# Editing a minibinder against a Nocardia DUF4254 protein

The target is a DUF4254 domain-containing protein from Nocardia.

Target sequence: MTALPSKVLLVQACTGIATPDHPVLLACQELACLHKARLDYSITDIPEIDSARRKAVREVDRWLSASGTQAPTAPFLHTETVGMVIDRIAEYSIAAQAGSAQGVLELHRHYLWQRMSELAVAYEDLASEIYAGRRRVPDLADPRPQTCGLTIRQANT

Starting binder: SEQELKEAIDKVAVGYVKVADLQSKAQRAQNDGDFDSAEEFRRQLAEAIIQLAENLREERRLQ

This is the structural model for those sequences.
Amino acid sequence: MTALPSKVLLVQACTGIATPDHPVLLACQELACLHKARLDYSITDIPEIDSARRKAVREVDRWLSASGTQAPTAPFLHTETVGMVIDRIAEYSIAAQAGSAQGVLELHRHYLWQRMSELAVAYEDLASEIYAGRRRVPDLADPRPQTCGLTIRQANT
Amino acid sequence: SEQELKEAIDKVAVGYVKVADLQSKAQRAQNDGDFDSAEEFRRQLAEAIIQLAENLREERRLQ
Repeated sequence: MTALPSKVLLVQACTGIATPDHPVLLACQELACLHKARLDYSITDIPEIDSARRKAVREVDRWLSASGTQAPTAPFLHTETVGMVIDRIAEYSIAAQAGSAQGVLELHRHYLWQRMSELAVAYEDLASEIYAGRRRVPDLADPRPQTCGLTIRQANT
Repeated sequence: SEQELKEAIDKVAVGYVKVADLQSKAQRAQNDGDFDSAEEFRRQLAEAIIQLAENLREERRLQ
């Protein structure tokens, strides 16, 4: 499996269905679990949860980079990485599912479902644009070694 | 047209009802320990979520 998963598979991963053994889908499952834990007000490890979310996002983006899919010459730059988009889909998916419980206003429930559903389609549109060579995502991998804060000077000047 | 827009608005409204209903059914089946039904409702939910997005896109196009 070398392609980005479909929006349907991504949504299935976020809603708790068993997924194929694809690194992006596994990361999406992880992000959904982390967002569910983040909503549990009895959890005190918010910084650890958010660190794990950043790691899962980096795993998606590293996988995409390793796949060789992006065209460096693509003229349009998207504002977020694919992993960041997936993290946001997982966030709204979990919020929408939780909002189906009691006490949430109908208008707010519609907003959450709208955001989740539109981001899923936007993800697949982004994937299509990447494969077409029209669009690229930011390279947010930090080139700096862990032990040096100034090593990017030569690349920047 | 105005008639096409009204139909698109109606499809969006039906879409919200469907996703809410499927989520409730999935949660009830999960709570009841009927994991096969819960998984089936979640598969239907995933499809309904995508259909909602498509209906929202069409509604915007007609506005």

All structures and binding effects here come from computation rather than measurement.

## Helix 1 and the edge of the site

Is the I9K mutant predicted to improve on the starting binder? Yes, and it becomes the parent sequence. Neither isoleucine nor lysine at this helix 1 position holds a steady contact with the target, so the interface does not explain the gain.

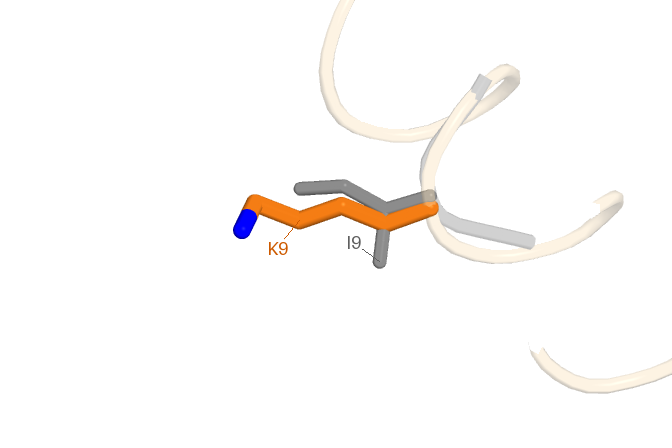
I9K, with no target residue near enough to draw; close-ups show old side chains in gray, new ones in orange and target residues in blue. Only one of the repeated predictions is pictured each time, with dashes for its possible hydrogen bonds; the text follows the consensus of the predictions, so the two can differ.

Would you keep Q23H+E39V or drop it? Drop it; predicted binding suffers. In helix 1, His23 preserves the glutamine's contacts with target Gln97 and Trp113 and adds a hydrogen bond to the Gln97 backbone. In helix 2, the shorter Val39 only grazes target Ile17, where glutamate rested. That loss may matter, but the edits are not separated here.

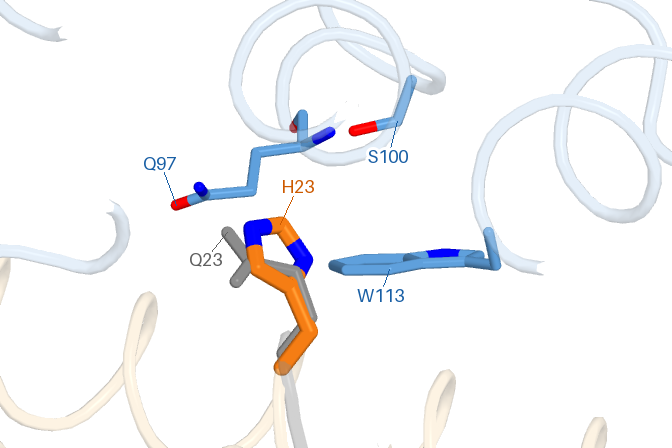
Q23H with target Gln97, Ser100 and Trp113.

## Around target Trp113 and along helix 2

In brief, what is the predicted binding consequence of I49P+L52F? A steep decline. Binder Ile49 lies against target Val11, Trp113, Met116 and Ser117. Proline keeps Trp113 and makes a backbone hydrogen bond to Ser117, but loses the other hydrophobic partners and may distort helix 2. Phe52 meets target Gln114 instead of the leucine's Trp113 and Ser117. Either edit could be responsible.

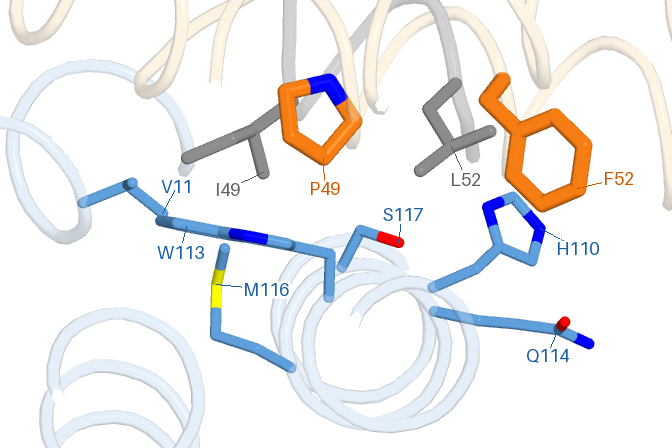
I49P+L52F with target Val11, His110, Trp113, Gln114, Met116 and Ser117.

How does R57A affect recognition of the target? Predicted recognition suffers badly. Arg57, late in binder helix 2, forms a salt bridge with target Asp125. Alanine has neither the charge nor the reach, and merely brushes target Ser117. The binder shifts position, suggesting that the bridge helps hold it in register.

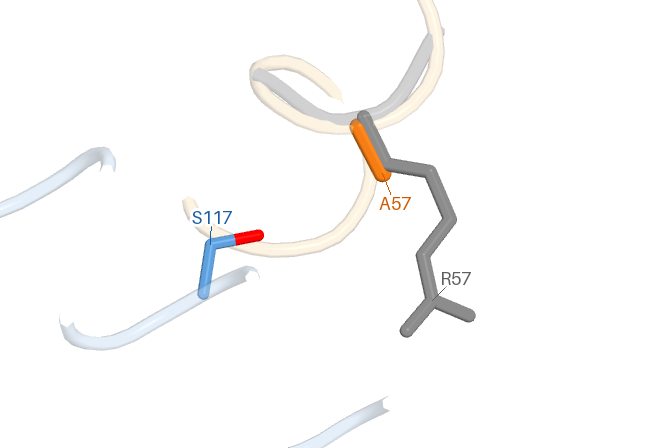
R57A with target Ser117, the old binder overlaid on the new pose.

Is Y16W expected to be an improvement on the parent sequence? No, a large step backward. Tyr16, in binder helix 1, nestles against target His110 and Trp113. With tryptophan, no reliable placement of the binder emerges. The larger ring may not fit, though there are no dependable contacts to check.

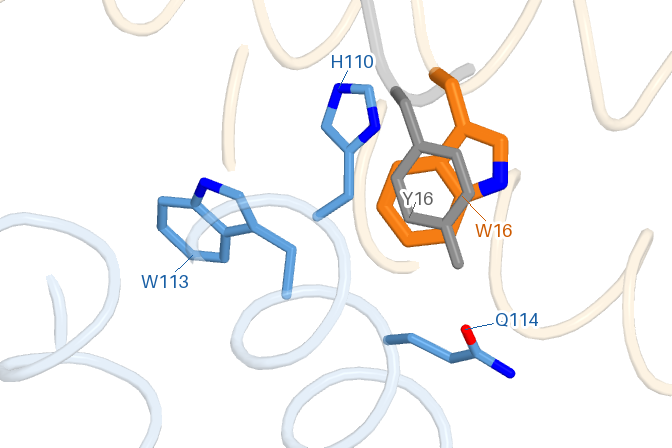
Y16W with target His110, Trp113 and Gln114.

Should E39W stay or go? It should go; modelled binding weakens. Binder Trp39 leans on target Ile17, as glutamate does, and binder Ala46 gains contact with target Gln12. These contacts do not explain the decline, but they suggest that touching Ile17 is not all this position needs.

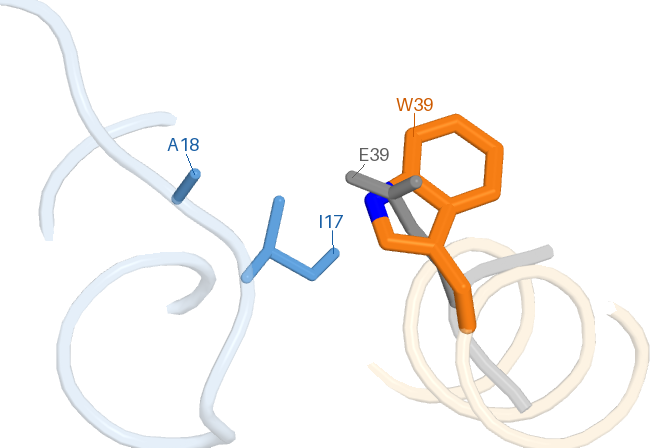
E39W with target Ile17 and Ala18.

How would you sum up the computed effect of I50A on binding? A sharp decline. Ile50, midway along binder helix 2, lies against target Lys7, whose long carbon chain can serve as a greasy surface. Alanine offers much less to cover it, a plausible cause, although the mutant's position on the target is too uncertain to confirm this.

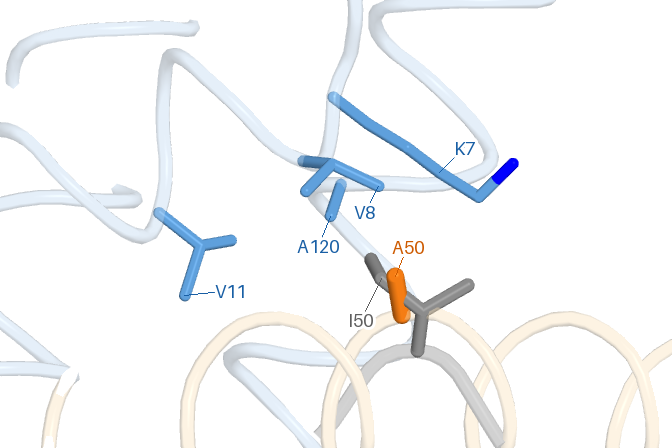
I50A with target Lys7, Val8, Val11 and Ala120.

What does Y16H+L52V do to recognition? It is predicted to suffer heavily. Binder His16 keeps target His110 and hydrogen-bonds to Gln114, but loses Trp113. Binder Val52 also loses Trp113 and scarcely reaches Ser117, while binder Leu45 leaves Trp113 too. Smaller side chains seem to uncover the target's tryptophan, though the cost cannot be divided between the edits.

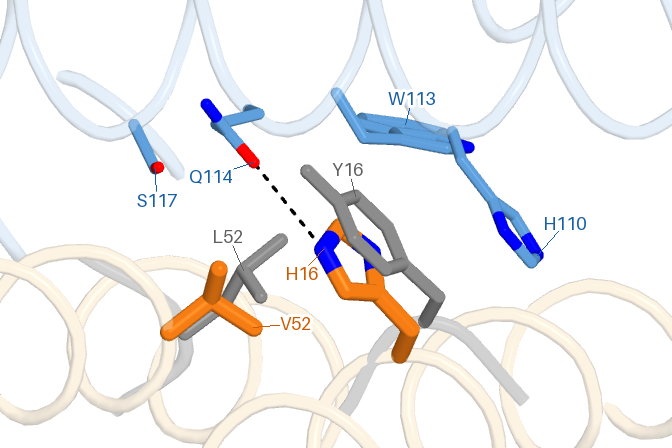
Y16H+L52V with target His110, Trp113, Gln114 and Ser117.

## The ends of helix 2

Is R43M predicted to beat the parent sequence? No, they are roughly equal, and the parent stays. Binder Arg43 rests on target Ile17; methionine does likewise and also reaches Gln12. A long, flexible side chain appears sufficient here, with or without positive charge.

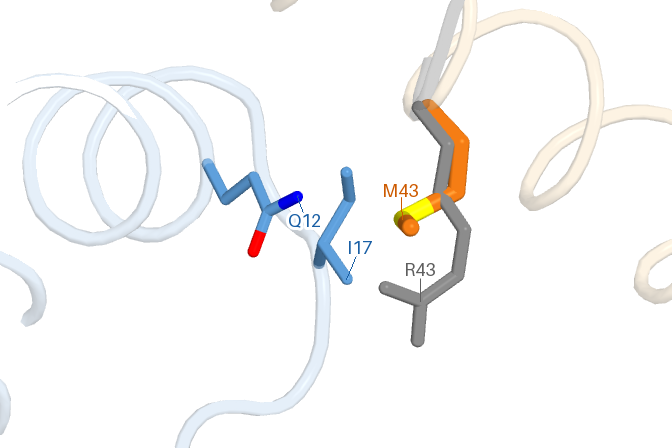
R43M with target Gln12 and Ile17.

Would you retain E39K? No; predicted binding falls sharply. Binder Lys39 gives up the contact with target Ile17, and binder Tyr16 and Leu56 lose target Trp113 and Glu118, respectively. Valine, tryptophan and lysine all remove a negative charge, and the mutant that reverses it fares worst. Glutamate may therefore help electrostatically, perhaps through nearby binder Arg42 and Arg43, though that is an inference.

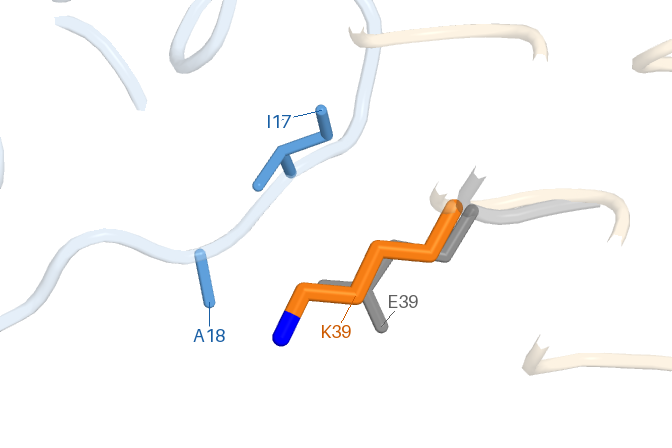
E39K with target Ile17 and Ala18.

What is L56V expected to do to binding? Weaken it greatly. Binder Leu56 spans target Gln114 and Glu118, whereas valine only skims Glu118, and binder Ala53 loses target Val121. New hydrogen bonds from helix 1 do not compensate. Leucine's extra reach probably matters, and valine is also less suited to helices.

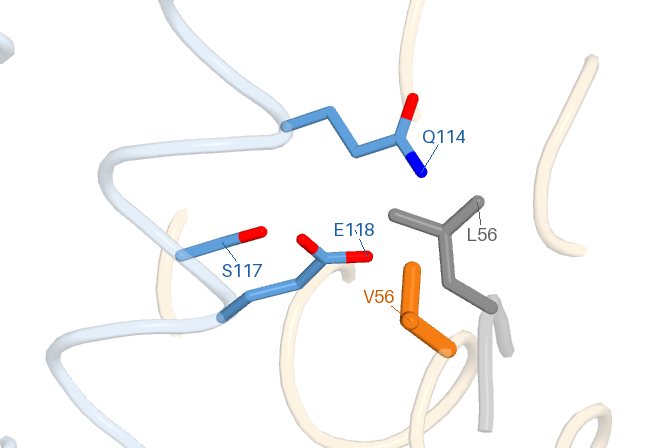
L56V with target Gln114, Ser117 and Glu118.

How well is the target recognised after R60T? Much less well, by prediction. Near the binder's C-terminus, Arg60 forms a salt bridge with target Glu118. The short, neutral threonine hydrogen-bonds to Gln114 instead. The binder moves, and its Arg42 loses a hydrogen bond to the backbone of target Thr15. Like Arg57, this arginine appears to anchor the helix.

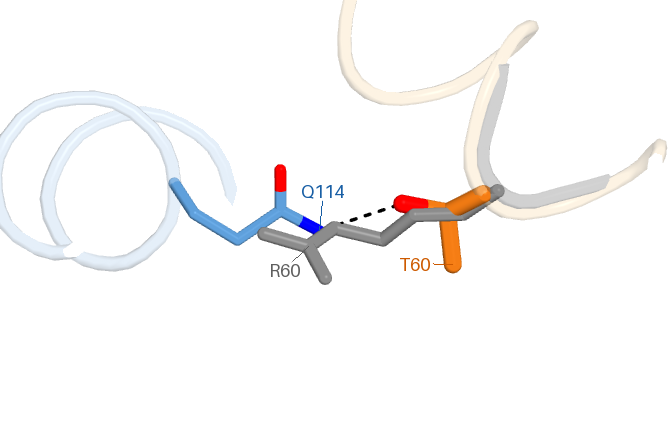
R60T with target Gln114, the old binder overlaid on the new pose.

## The middle of helix 2

Does L52D improve on the parent sequence? No, it is computed to be a major step backward. Binder Leu52 touches target Trp113 and Ser117, while aspartate makes no lasting contact. Binder Tyr16 also loses Trp113, and Ile49 loses target Val11. A short, charged group is probably a poor substitute in this hydrophobic cluster, and this time the edit at position 52 acts alone.

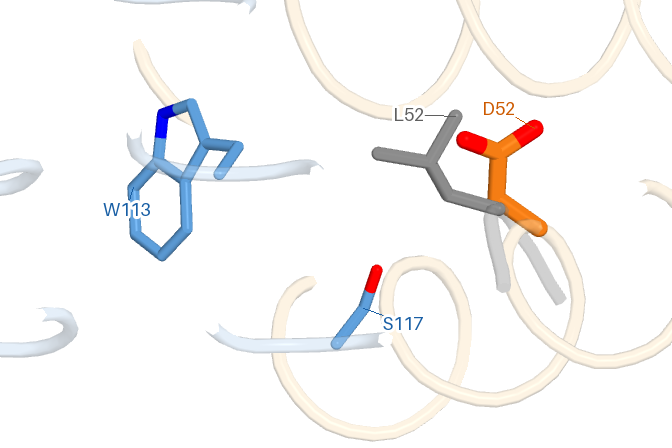
L52D with target Trp113 and Ser117.

Is E54L one to keep or to drop? Either would do; predicted binding hardly shifts, so the parent sequence stands. Binder Glu54 only brushes target Lys7, and leucine has no stable partner. There seems to be little to lose here in this parent.

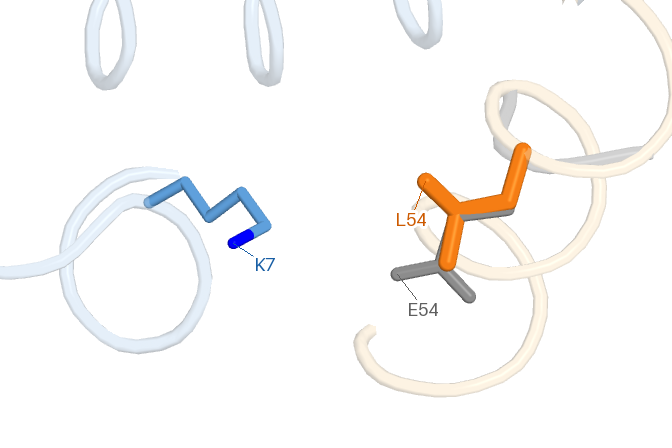
E54L with target Lys7.

What, briefly, is the modelled consequence of I49L+L52I? A large decline in binding. Binder Leu49 keeps target Trp113 and Met116 but loses Val11 and Ser117, and Ile52 has no consistent target contact. Binder Tyr16 and Val19 lose Trp113 as well. The swap preserves composition and hydrophobicity, so side-chain branching likely matters at one or both positions.

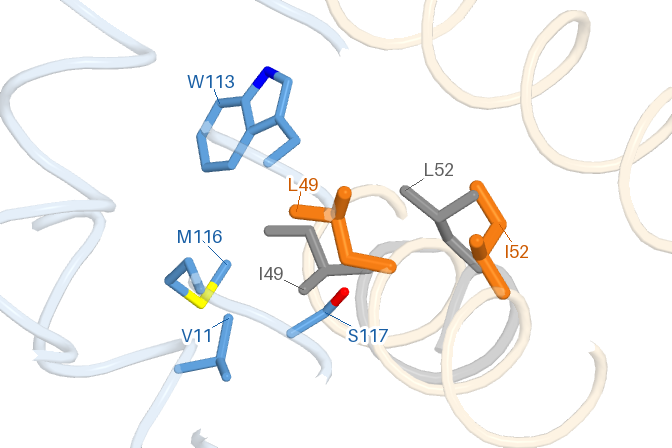
I49L+L52I with target Val11, Trp113, Met116 and Ser117.

What happens to recognition with L45I? It is expected to suffer severely. Binder Leu45 sits against target Trp113, and the mutant yields no trustworthy model of the complex. Isoleucine branches closer to the backbone, which might spoil the fit or the helix, but the cause remains uncertain.

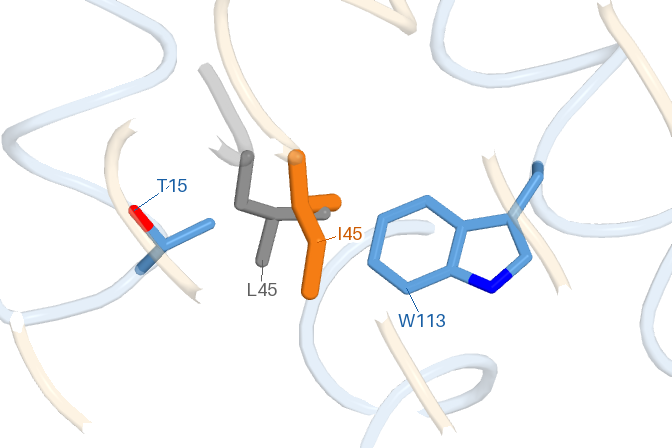
L45I with target Thr15 and Trp113.

Is E47K a predicted advance on the parent sequence? No, a big step backward. Binder Glu47 only grazes target Val8, yet with lysine the binder cannot be placed with confidence. So light a contact does not explain the result. Repulsion from target Lys7 or the binder's own arginines is possible, but unproven.

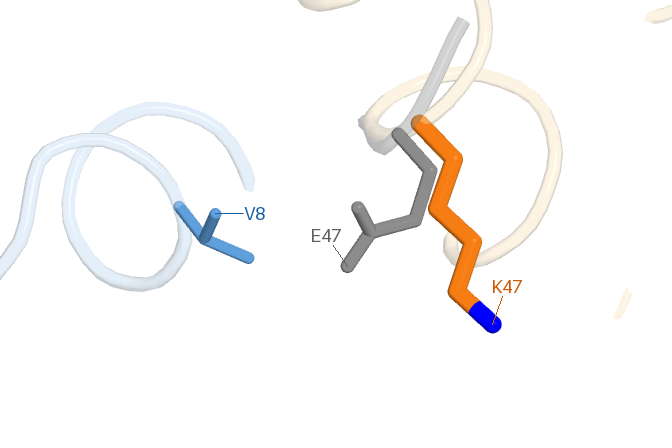
E47K with target Val8, the mutant overlaid on the earlier design's pose.

## Across both helices

Would you keep S24D+A53G or drop it? Keep it; predicted binding improves, and this becomes the parent sequence. In helix 1, Asp24 lightly touches target Ser100, where serine has no steady partner. In helix 2, Ala53 rests on target Ser117 and Val121, while glycine just skims these and Glu118. Binder Glu54 gains a salt bridge with target Lys7. Removing the methyl group may let the helix settle differently, but neither edit can be credited alone.

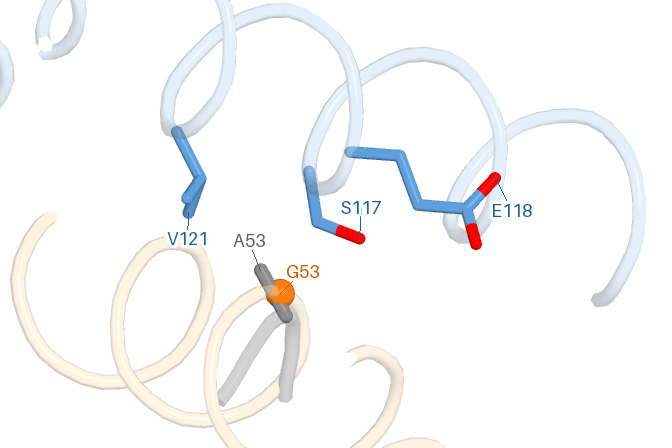
A53G with target Ser117, Glu118 and Val121.

In short, what change in binding is predicted for V17S+Q23H? Essentially none, so the parent sequence remains. Binder position 17 has no steady target contact as valine or serine. Binder His23 keeps target Gln97 and Trp113 and adds Ser100, while binder Tyr16 and Leu45 lose Trp113. Histidine seems tolerable here, which points tentatively to E39V as the trouble in the earlier pair.

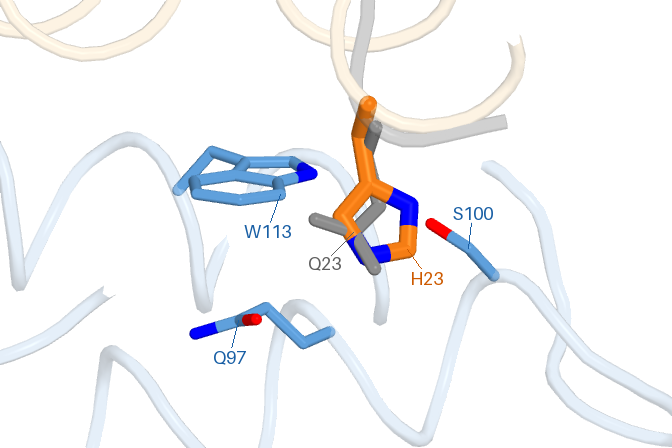
Q23H with target Gln97, Ser100 and Trp113.

## The whole interface

The best design carries I9K+S24D+A53G. It is predicted to bind far better than the starting binder, and its interface is modelled with confidence.

Final binder: SEQELKEAKDKVAVGYVKVADLQDKAQRAQNDGDFDSAEEFRRQLAEAIIQLGENLREERRLQ

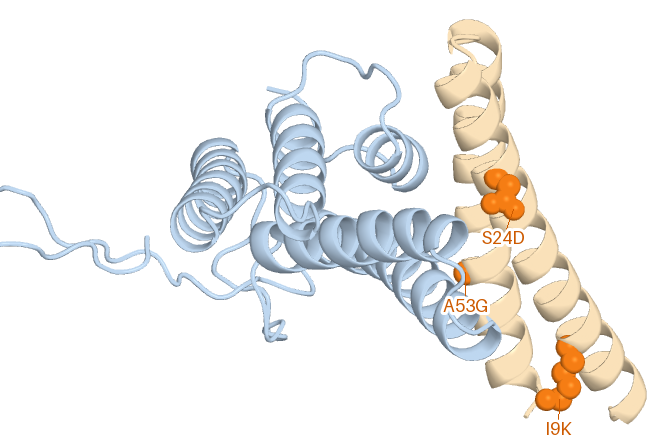
The final complex, with the target pale blue, the binder pale orange and side chains that differ from the start as orange spheres.

The predictions favor a closely fitted hydrophobic cluster around target Trp113, made from binder Tyr16, Val19, Leu45, Ile49 and Leu52, with Gln23 alongside. Shape appears important: a larger ring at 16, different branching at 45 and a charge at 52 all fare poorly. Ile49 is only changed together with Leu52, so its separate role is less certain. Beside the cluster, the predictions favor a bulky aliphatic Ile50 against target Lys7 and Val8, and Leu56 reaching Gln114 and Glu118.

They also favor long, positive side chains at binder positions 57 and 60, paired with target Asp125 and Glu118, and glutamate at 39 and 47, where lysine should be avoided. Binder Arg42 hydrogen-bonds to the target Thr15 backbone but is untested, while positions 43 and 54 tolerate the hydrophobic replacements tried. The predicted gains come from Lys9 and the Asp24 and Gly53 pair, all with little or no direct target contact, while the central packing and the arginine salt bridges stay intact.